# Recognizing a mixed polar and nonpolar surface on a LytTR-type domain

A surface that mingles nonpolar side chains with charges and amides poses a double problem: a binder must cover the former without depriving the latter of the partners they have in water. The site considered here, formed mostly by strands and loops of an HTH LytTR-type domain-containing protein from Chitinophagaceae, is such a surface.

Target sequence: MKGAHLSVVPGDMYGSVERDMFSAYAMPYVQMSATQPEPKRTRVIVRLGTEYFVLPALQVMMFYTVNKIVFCITNTGKKYVVEGTNLNQLMEELPPQLFFRANRQVIINIHFIQSFKPIGNGRIQINMQLDIFQPIQVSQENASEFRRWVGQL

Starting minibinder, 64 residues: QKLLEEGIYAVKNFLVSIIPYDDDWIVDALDLSDDEGDYIMVKVKTEEDAKRVMELMIKILEAQ

Predicted complex (target, then binder):
Amino acid sequence: MKGAHLSVVPGDMYGSVERDMFSAYAMPYVQMSATQPEPKRTRVIVRLGTEYFVLPALQVMMFYTVNKIVFCITNTGKKYVVEGTNLNQLMEELPPQLFFRANRQVIINIHFIQSFKPIGNGRIQINMQLDIFQPIQVSQENASEFRRWVGQL
Amino acid sequence: QKLLEEGIYAVKNFLVSIIPYDDDWIVDALDLSDDEGDYIMVKVKTEEDAKRVMELMIKILEAQ
């Protein structure tokens, strides 16, 4: 019975890359290059003071950052600290059909957009569904991506 | 005020809030009007002091 040997192959897919794989075999080696979809994040760990809570990600209206601390506001209007993350990491983990990085400070959830309008200089103003207007701007550089994102179904 | 009891308040283009953080309290105001991300953040030891800081912060921002 022949032993299996697992090796790491660089991400260049145009040709086979052979490494010295000893305890070597003259054999095809198994490369797991299957793109395994990363599981998208469905929950967030948040806290108030020293108490931790687990929230469904879909209940978060927005994430935002102040002085390297990440906060979120939920559909009930309640604010929490989001543990152990930053907005770049959140955008990699969250479902992209639901969440959009509006600007450097804010990620928004599409289900909680009330309306949006252009406001000059290629920017867009977003009104969220909270009773009190907290207008959020989509930067000029993100505006065309926002229009594509909000219009896709 | 309802927002004060819920700990979130909109003052012009600022989102002002109060939240417990570890054994302390954070009061912060974030300018949402552009991509600059201007902010004020104050950390204090007690909820009572945090509420006083937030009330002052709101008054200052409203006067602009």

All structures here are computed, and every verdict on binding is a prediction drawn from a modelled interface, not a measurement. Each variant is built on, and compared with, the best design so far, called the template. Changes always refer to the binder and come several at a time, so explanations are inferences.

## The fourth strand and its flanking loops

With I26V/D28E/L32H in the binder, predicted affinity for the target falls sharply. In the template, D28 forms a salt bridge with target K79, while I26 and L32 only graze the target. Glutamate keeps the charge but lengthens its reach, and histidine makes position 32 more polar. The variant cannot be placed reliably on the target, so the cause remains open.

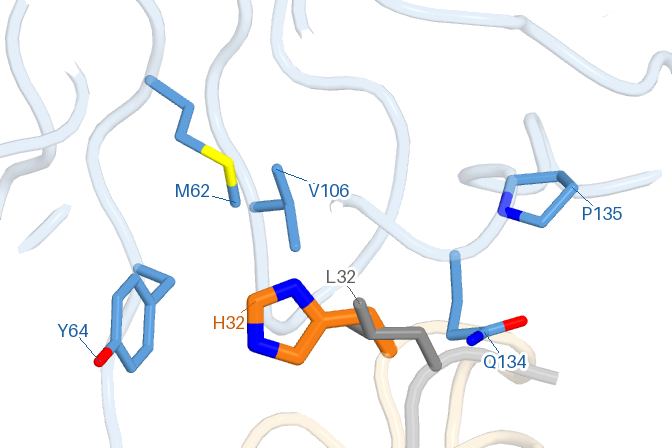
L32H near target M62, Y64, V106 and Q134, with the old side chain gray, the new one orange and target residues blue. These views use one predicted model apiece and draw its polar contacts as dashes; the description keeps to bonds found in a majority of the models.

The D28V/S33K/Y39W variant is predicted to be a far worse binder than the template. Valine cannot pair with target K79 as D28 does, and tryptophan lacks the hydroxyl of Y39, a residue that hydrogen-bonds to target N67. S33 bonds to target Q137 through its backbone, which lysine could in principle do too. Again no dependable complex emerges to test these ideas.

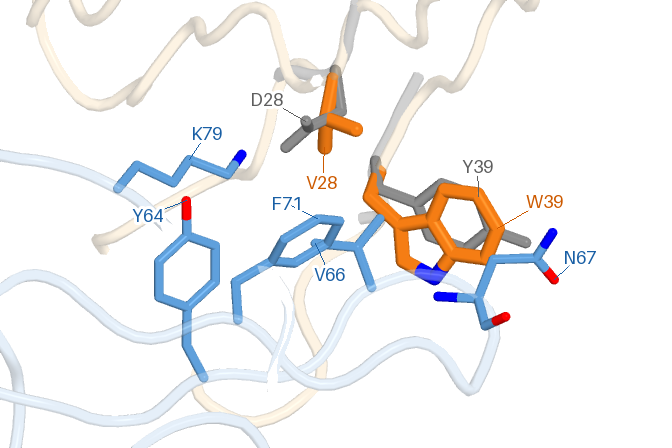
Y39W and D28V, laid onto the earlier design's pose, near target V66, N67 and K79.

Set against the template, D22K/S33G/Y39N is computed to be stronger. K22 gives up the aspartate's salt bridge to target R47, yet lies against that residue and keeps the backbone hydrogen bond to target G49. G33 likewise preserves the backbone bond to target Q137, suggesting that the main chain matters at both positions. N39 still touches target V66, but hydrogen-bonds to target Q105 instead of N67. Binder Y21 also gains a hydrogen bond to target E83. All three changes are carried forward.

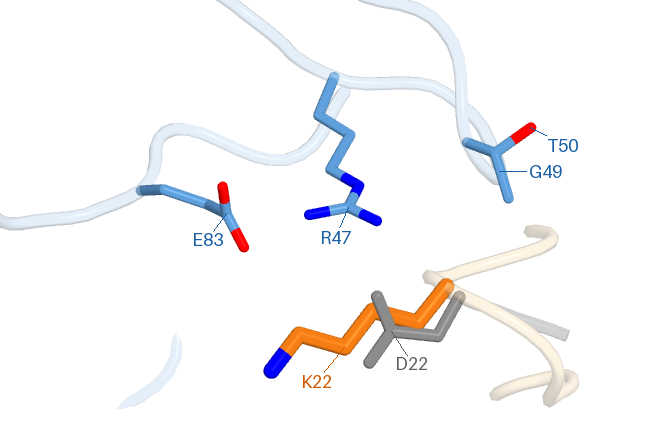
D22K beside target R47, G49, T50 and E83.

## The N-terminal strands and the surfaces around target Y64 and F133

Carrying E5N/A10M/L30F, the binder is expected to be stronger than the template. Where E5 has no steady partner, the amide of N5 bonds to the backbone of target T76 and G77. M10 reaches target F133 and Q134, which alanine is too short to cover. F30 extends the leucine's contact with target Y64 and Q105 to V66 and V106, as suits a broad ring on a largely nonpolar patch. Binder K22 also acquires a salt bridge to target E83. Any of these may contribute, and this variant becomes the template.

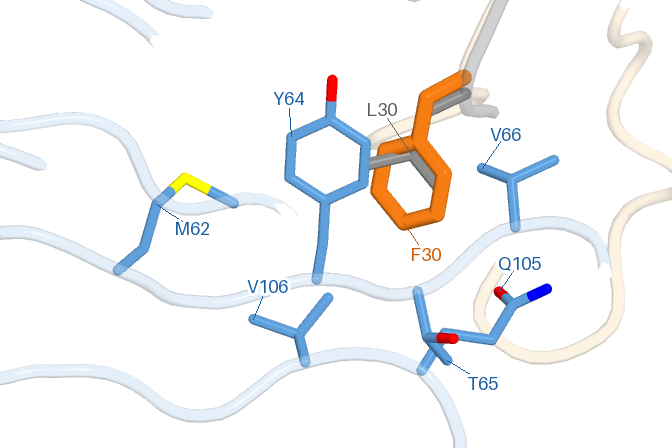
L30F among target Y64, V66, Q105 and V106.

The K2S/L3H/F30V variant is judged in the model to bind far worse. V30 still meets target Y64 and V66 but no longer spans to Q105 and V106. S2 largely gives up the contact that K2 makes with target I132, and position 3 is marginal before and after. Reduced coverage in two places plausibly explains the decline.

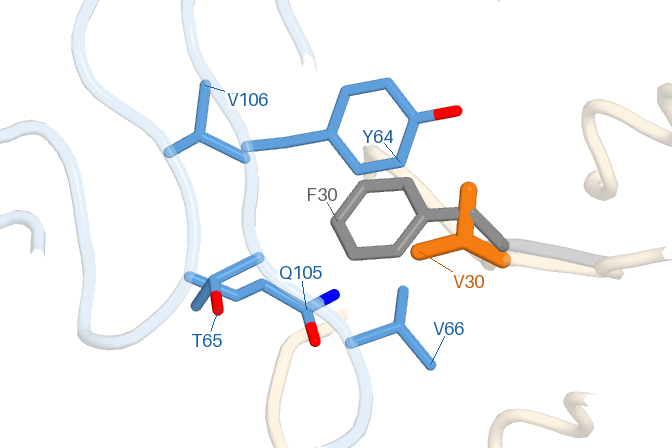
F30V facing target Y64, V66, Q105 and V106.

The predicted affinity conferred by L4P/N5Y/L32I trails that of the template. Proline, which lacks a backbone NH and fits strands poorly, loses the hold of L4 on target I132 and F133. Y5 rests against target T76, G77 and L130 without the asparagine's hydrogen bonds. I32 adds contact with target M62 and I136, apparently too little to compensate.

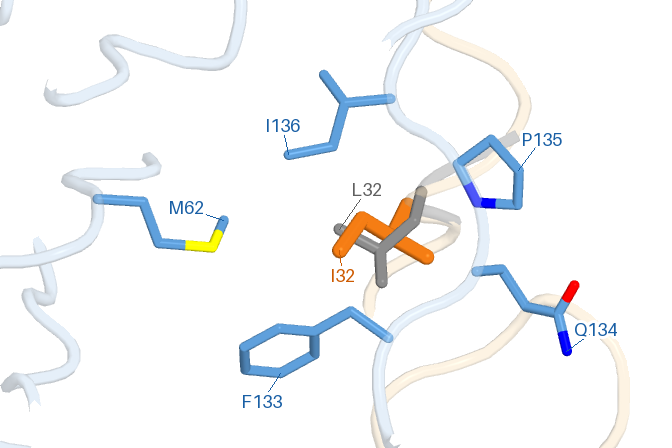
L32I beside target M62, F133, Q134 and I136.

When L3A/L4F/E36Y enters the binder, modelled affinity falls. F4 touches more than leucine does, adding target G77 and L130, but binder M10 loses target F133 and binder N5 loses its bond to target T76. The ring may be unsettling its neighbours. Positions 3 and 36 make only glancing contact in either form.

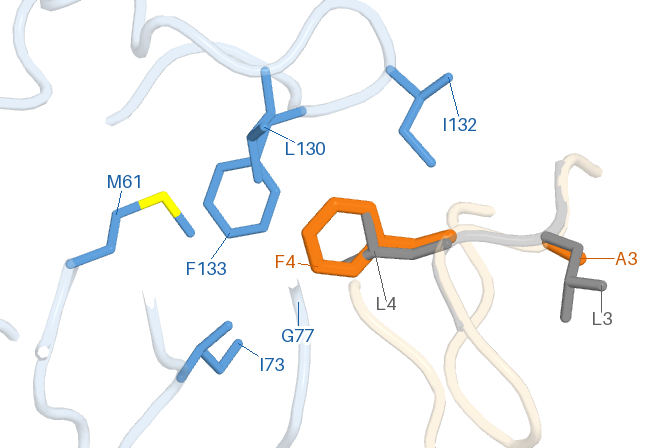
L4F and L3A near target G77, L130, I132 and F133.

## The long loop and the central strands

Toward this target, L3A/D34K/G37T is predicted to be a worse binder than the template. The backbone of G37 hydrogen-bonds to target Q105, whereas T37 merely brushes it. Glycine allows backbone angles that a branched residue resists, which may be what this loop needs. Positions 3 and 34 remain peripheral, although binder N5 again loses its bond to target T76.

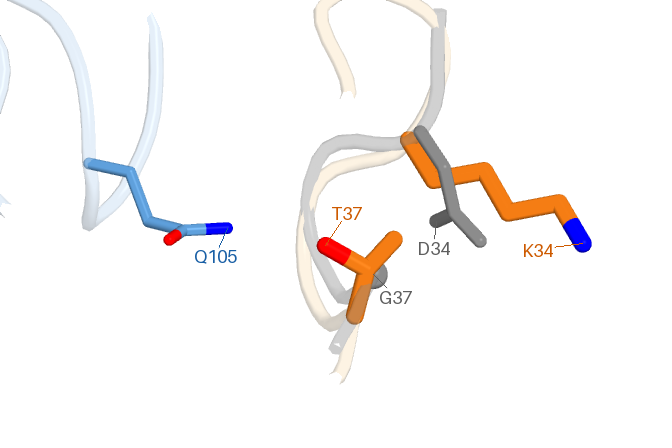
D34K and G37T near target Q105.

Compared with the template, K12R/L15Y/D23E/F30H comes out far weaker in prediction. H30, smaller and more polar than phenylalanine, keeps target Y64 and V66 but releases Q105 and V106. Y15 leaves the leucine's place against target Y64 and I73 for F133 and Q134, bonding to the latter's backbone. Meanwhile binder K2 and L4 lose target I132 and F133 respectively, perhaps displaced by the tyrosine. The conservative changes at 12 and 23 stay at the margin.

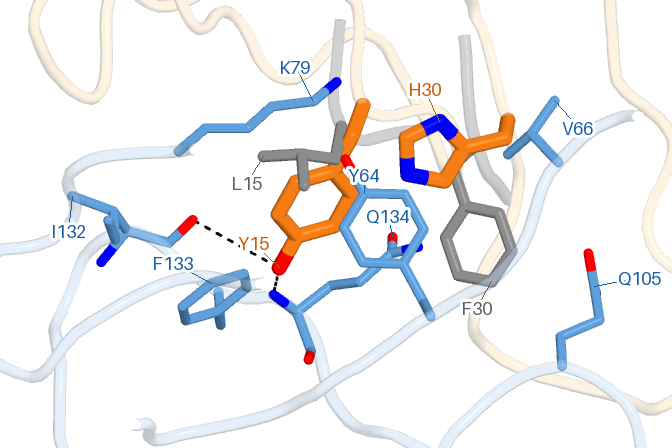
F30H and L15Y with target Y64, V66, Q105, F133 and Q134.

Carrying Y21H/F30A/G33N/D34Y, the binder is expected to be weaker than the template. H21 retains the hydrogen bond to target E83 and contact with V81, but no longer lies against R47. A30 leaves the patch around target Y64 nearly bare, and Y34 remains peripheral. N33 bonds to the backbone of target P135 and Q137, and binder L32 gains target Y64. These gains may soften the loss of the phenyl ring.

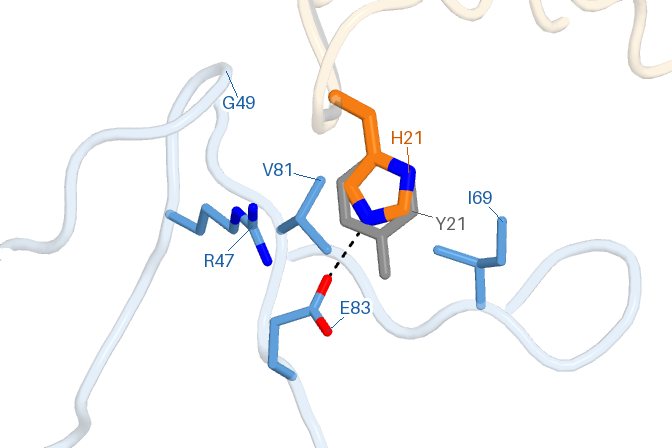
Y21H beside target R47, V81 and E83.

The I8V/N13Y/D35A/G37L variant is judged by the model to bind worse. Alanine removes the salt bridge from D35 to target R123, along with its close fit against N103 and S139. L37 loses the backbone bond to target Q105, again consistent with a need for glycine. The shorter V8 withdraws from target K78 and K79. New contact between Y13 and target Q134 does not appear to repay these losses.

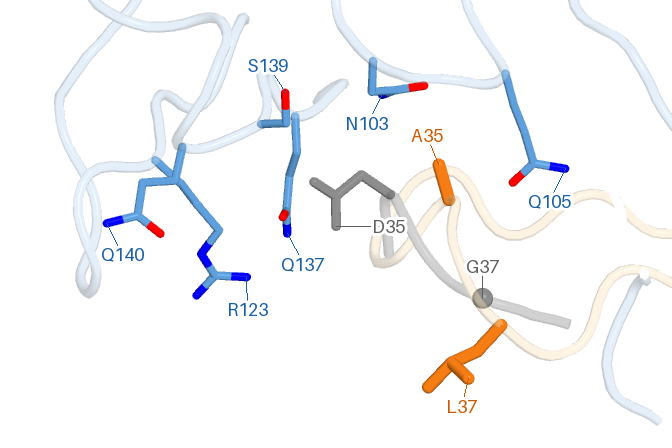
D35A and G37L near target N103, Q105, R123 and S139.

The computed affinity conferred by K22R/L32Y/D35W falls far short of the template's. R22 keeps the lysine's interactions but brings its positive charge close to target R47. W35 covers target N103, Q137 and S139 yet cannot form a salt bridge with R123. Y32 adds target M62 and I136, while binder G33 loses its bond to target Q137. Added bulk seems a poor exchange for matched charges.

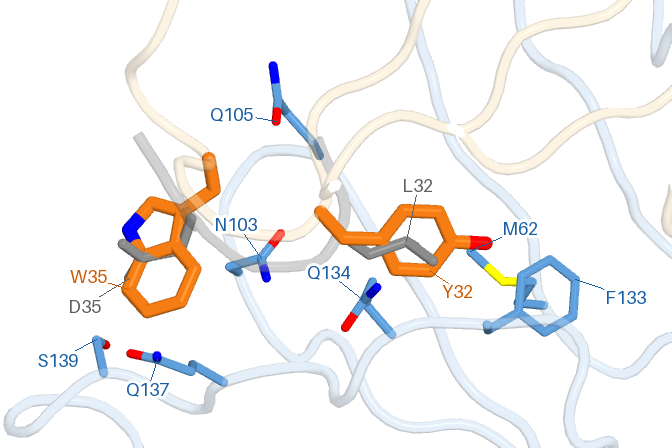
D35W and L32Y among target M62, N103, F133, Q137 and S139.

On introducing I19W/D35Q/I40M, predicted affinity drops steeply. In the template, I19 sits against target L48, K79 and Y80, where an indole may not fit. Glutamine removes the charge that pairs D35 with target R123, and I40 has little contact to lose. The variant yields no trustworthy model of the complex, so crowding and charge loss are only conjectures.

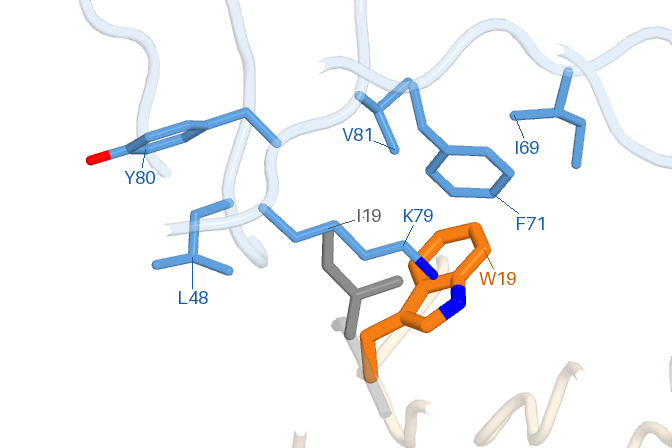
I19W near target L48, F71, K79, Y80 and V81.

The M10R/L15Y/F30Y variant is predicted to be a much worse binder than the template. The charged R10 abandons the methionine's contact with target F133. Y15 once more turns from target Y64 and I73 toward F133, and binder K2 and L4 again lose contacts nearby. Y30 lies against target Y64 alone, suggesting that the patch has no good place for an added hydroxyl.

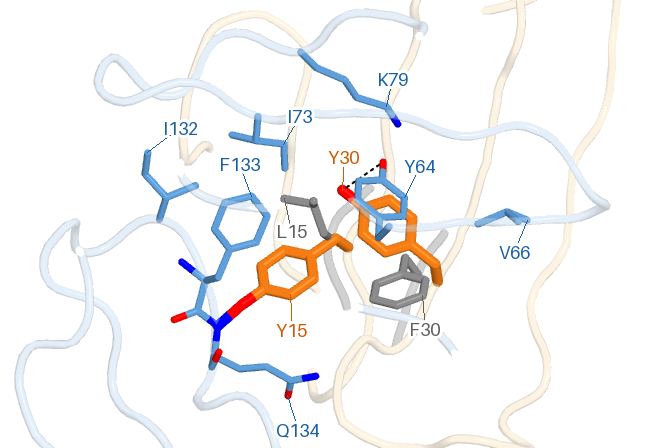
F30Y and L15Y with target Y64, V66, I73 and F133.

## The rim at target N67 and the binder's outer positions

Relative to the template, L3Q/N13T/I40D/M41L is modelled as stronger. I40 only skims target V66, whereas D40 hydrogen-bonds to target N67, a natural partner for a carboxylate. L41 keeps the methionine's contacts with target V66, N67 and F71, though not I69. Q3 and T13 remain peripheral. Binder E36 gains a salt bridge to target R123, while binder K22 loses its bridge to target E83, which therefore seems dispensable. All four changes pass into the template.

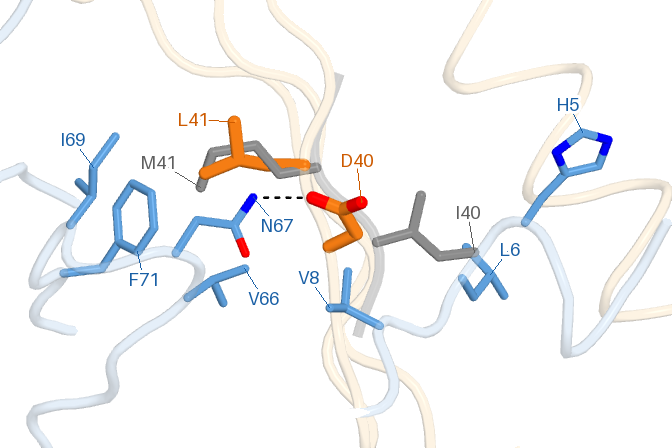
M41L and I40D near target V66, N67, I69 and F71, with the old binder laid onto the new pose.

Carrying I26K/F30S/D40Y, the binder is expected to be far weaker than the template. The small, polar S30 retains only target Y64, and Y40 forfeits the hydrogen bond to target N67. K26 shifts from target F71 to I69, bringing a charge to nonpolar surface. Binder L32 also loses target F133 and Q134, so the disturbance appears widespread.

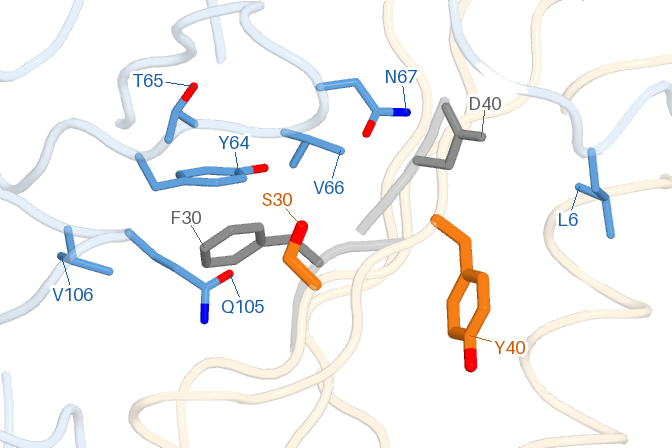
F30S and D40Y near target Y64, V66, N67, Q105 and V106.

The S17T/E36A/L41M/Q64T variant is judged far worse in predicted binding. A36 cannot form the salt bridge to target R123. T17 keeps its hydrogen bond to target K79 and lies closer against it, while binder I8 loses that residue. M41, present in earlier templates, trades target V66 for I69, and binder position 64 has no steady contact. These shifts do not clearly account for so large a drop.

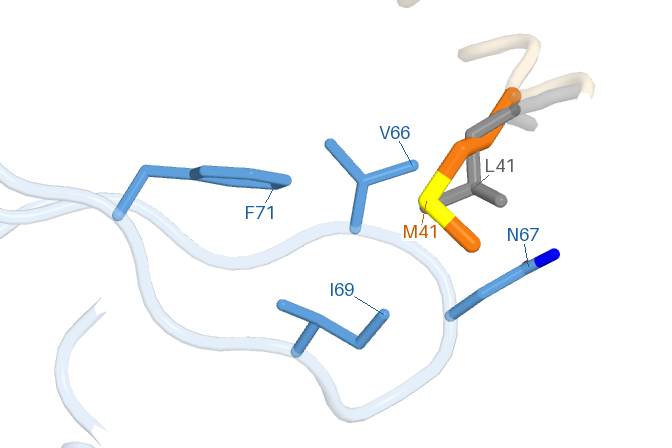
L41M beside target V66, N67, I69 and F71.

The modelled affinity conferred by L4K/D38E/Q64G lags far behind the template's. L4 now nestles among target G77, L130, I132 and F133, but K4 makes no lasting contact, and binder K2 and L32 lose contacts as well. Binder positions 38 and 64 stay off the interface. The likeliest cause is therefore a charged residue where the target offers nonpolar surface.

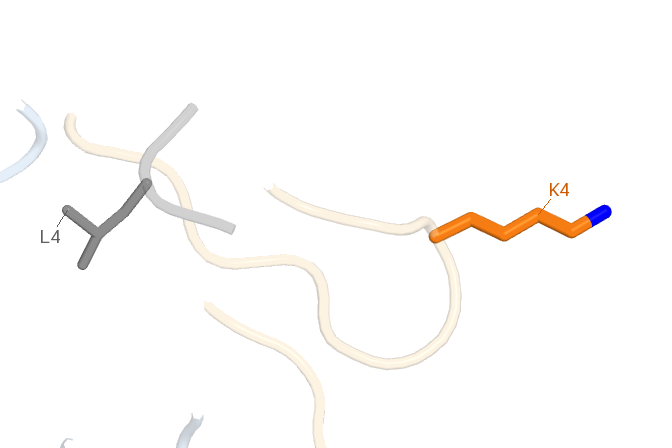
L4K, with the old binder laid onto the new pose and no target residue near enough to draw.

## What the target wants

The best design combines D22K/S33G/Y39N, E5N/A10M/L30F and L3Q/N13T/I40D/M41L. It is predicted to bind far better than the starting design, with a confidently modelled interface.

Final sequence: QKQLNEGIYMVKTFLVSIIPYKDDWIVDAFDLGDDEGDNDLVKVKTEEDAKRVMELMIKILEAQ

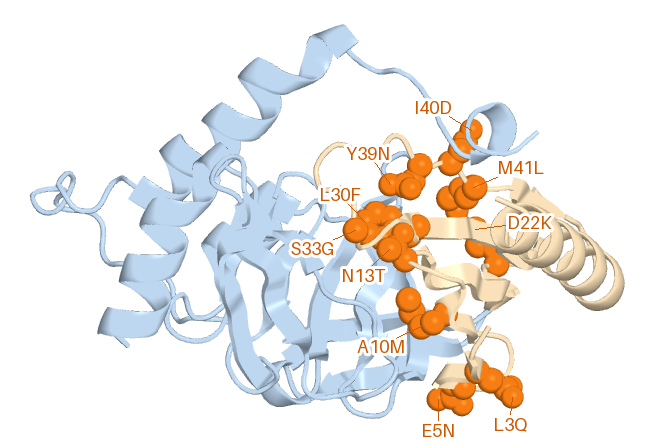
The whole final complex, with the target pale blue, the binder pale orange and side chains that differ from the start as orange spheres.

The predictions favor well-fitted nonpolar side chains in several regions, although no variant isolates a single change. Binder F30 spans target Y64, V66, Q105 and V106, with binder L15 also against Y64. Binder L4, M10 and L32 gather around target F133. Binder I19 meets target L48, and binder I26 and L41 meet target F71.

Around these, the predictions favor specific polar partners. On the binder, these are D28 and S17 for target K79, D35 and E36 for target R123, Y21 for target E83, N39 for target Q105, D40 for target N67, and N5 for the backbone of target G77. The binder's main chain supplies further hydrogen bonds, from P20 and K22 to target G49, from G33 to target Q137, and from G37 to target Q105.

The predictions argue against smaller or more polar residues at binder position 30, proline or charge at 4, tyrosine at 15, loss of the acid at 35, and replacement of glycine at 37. They also counsel against bulk for its own sake, since larger residues at 4, 32 and 35 touch more of the target yet appear in variants computed to be weaker.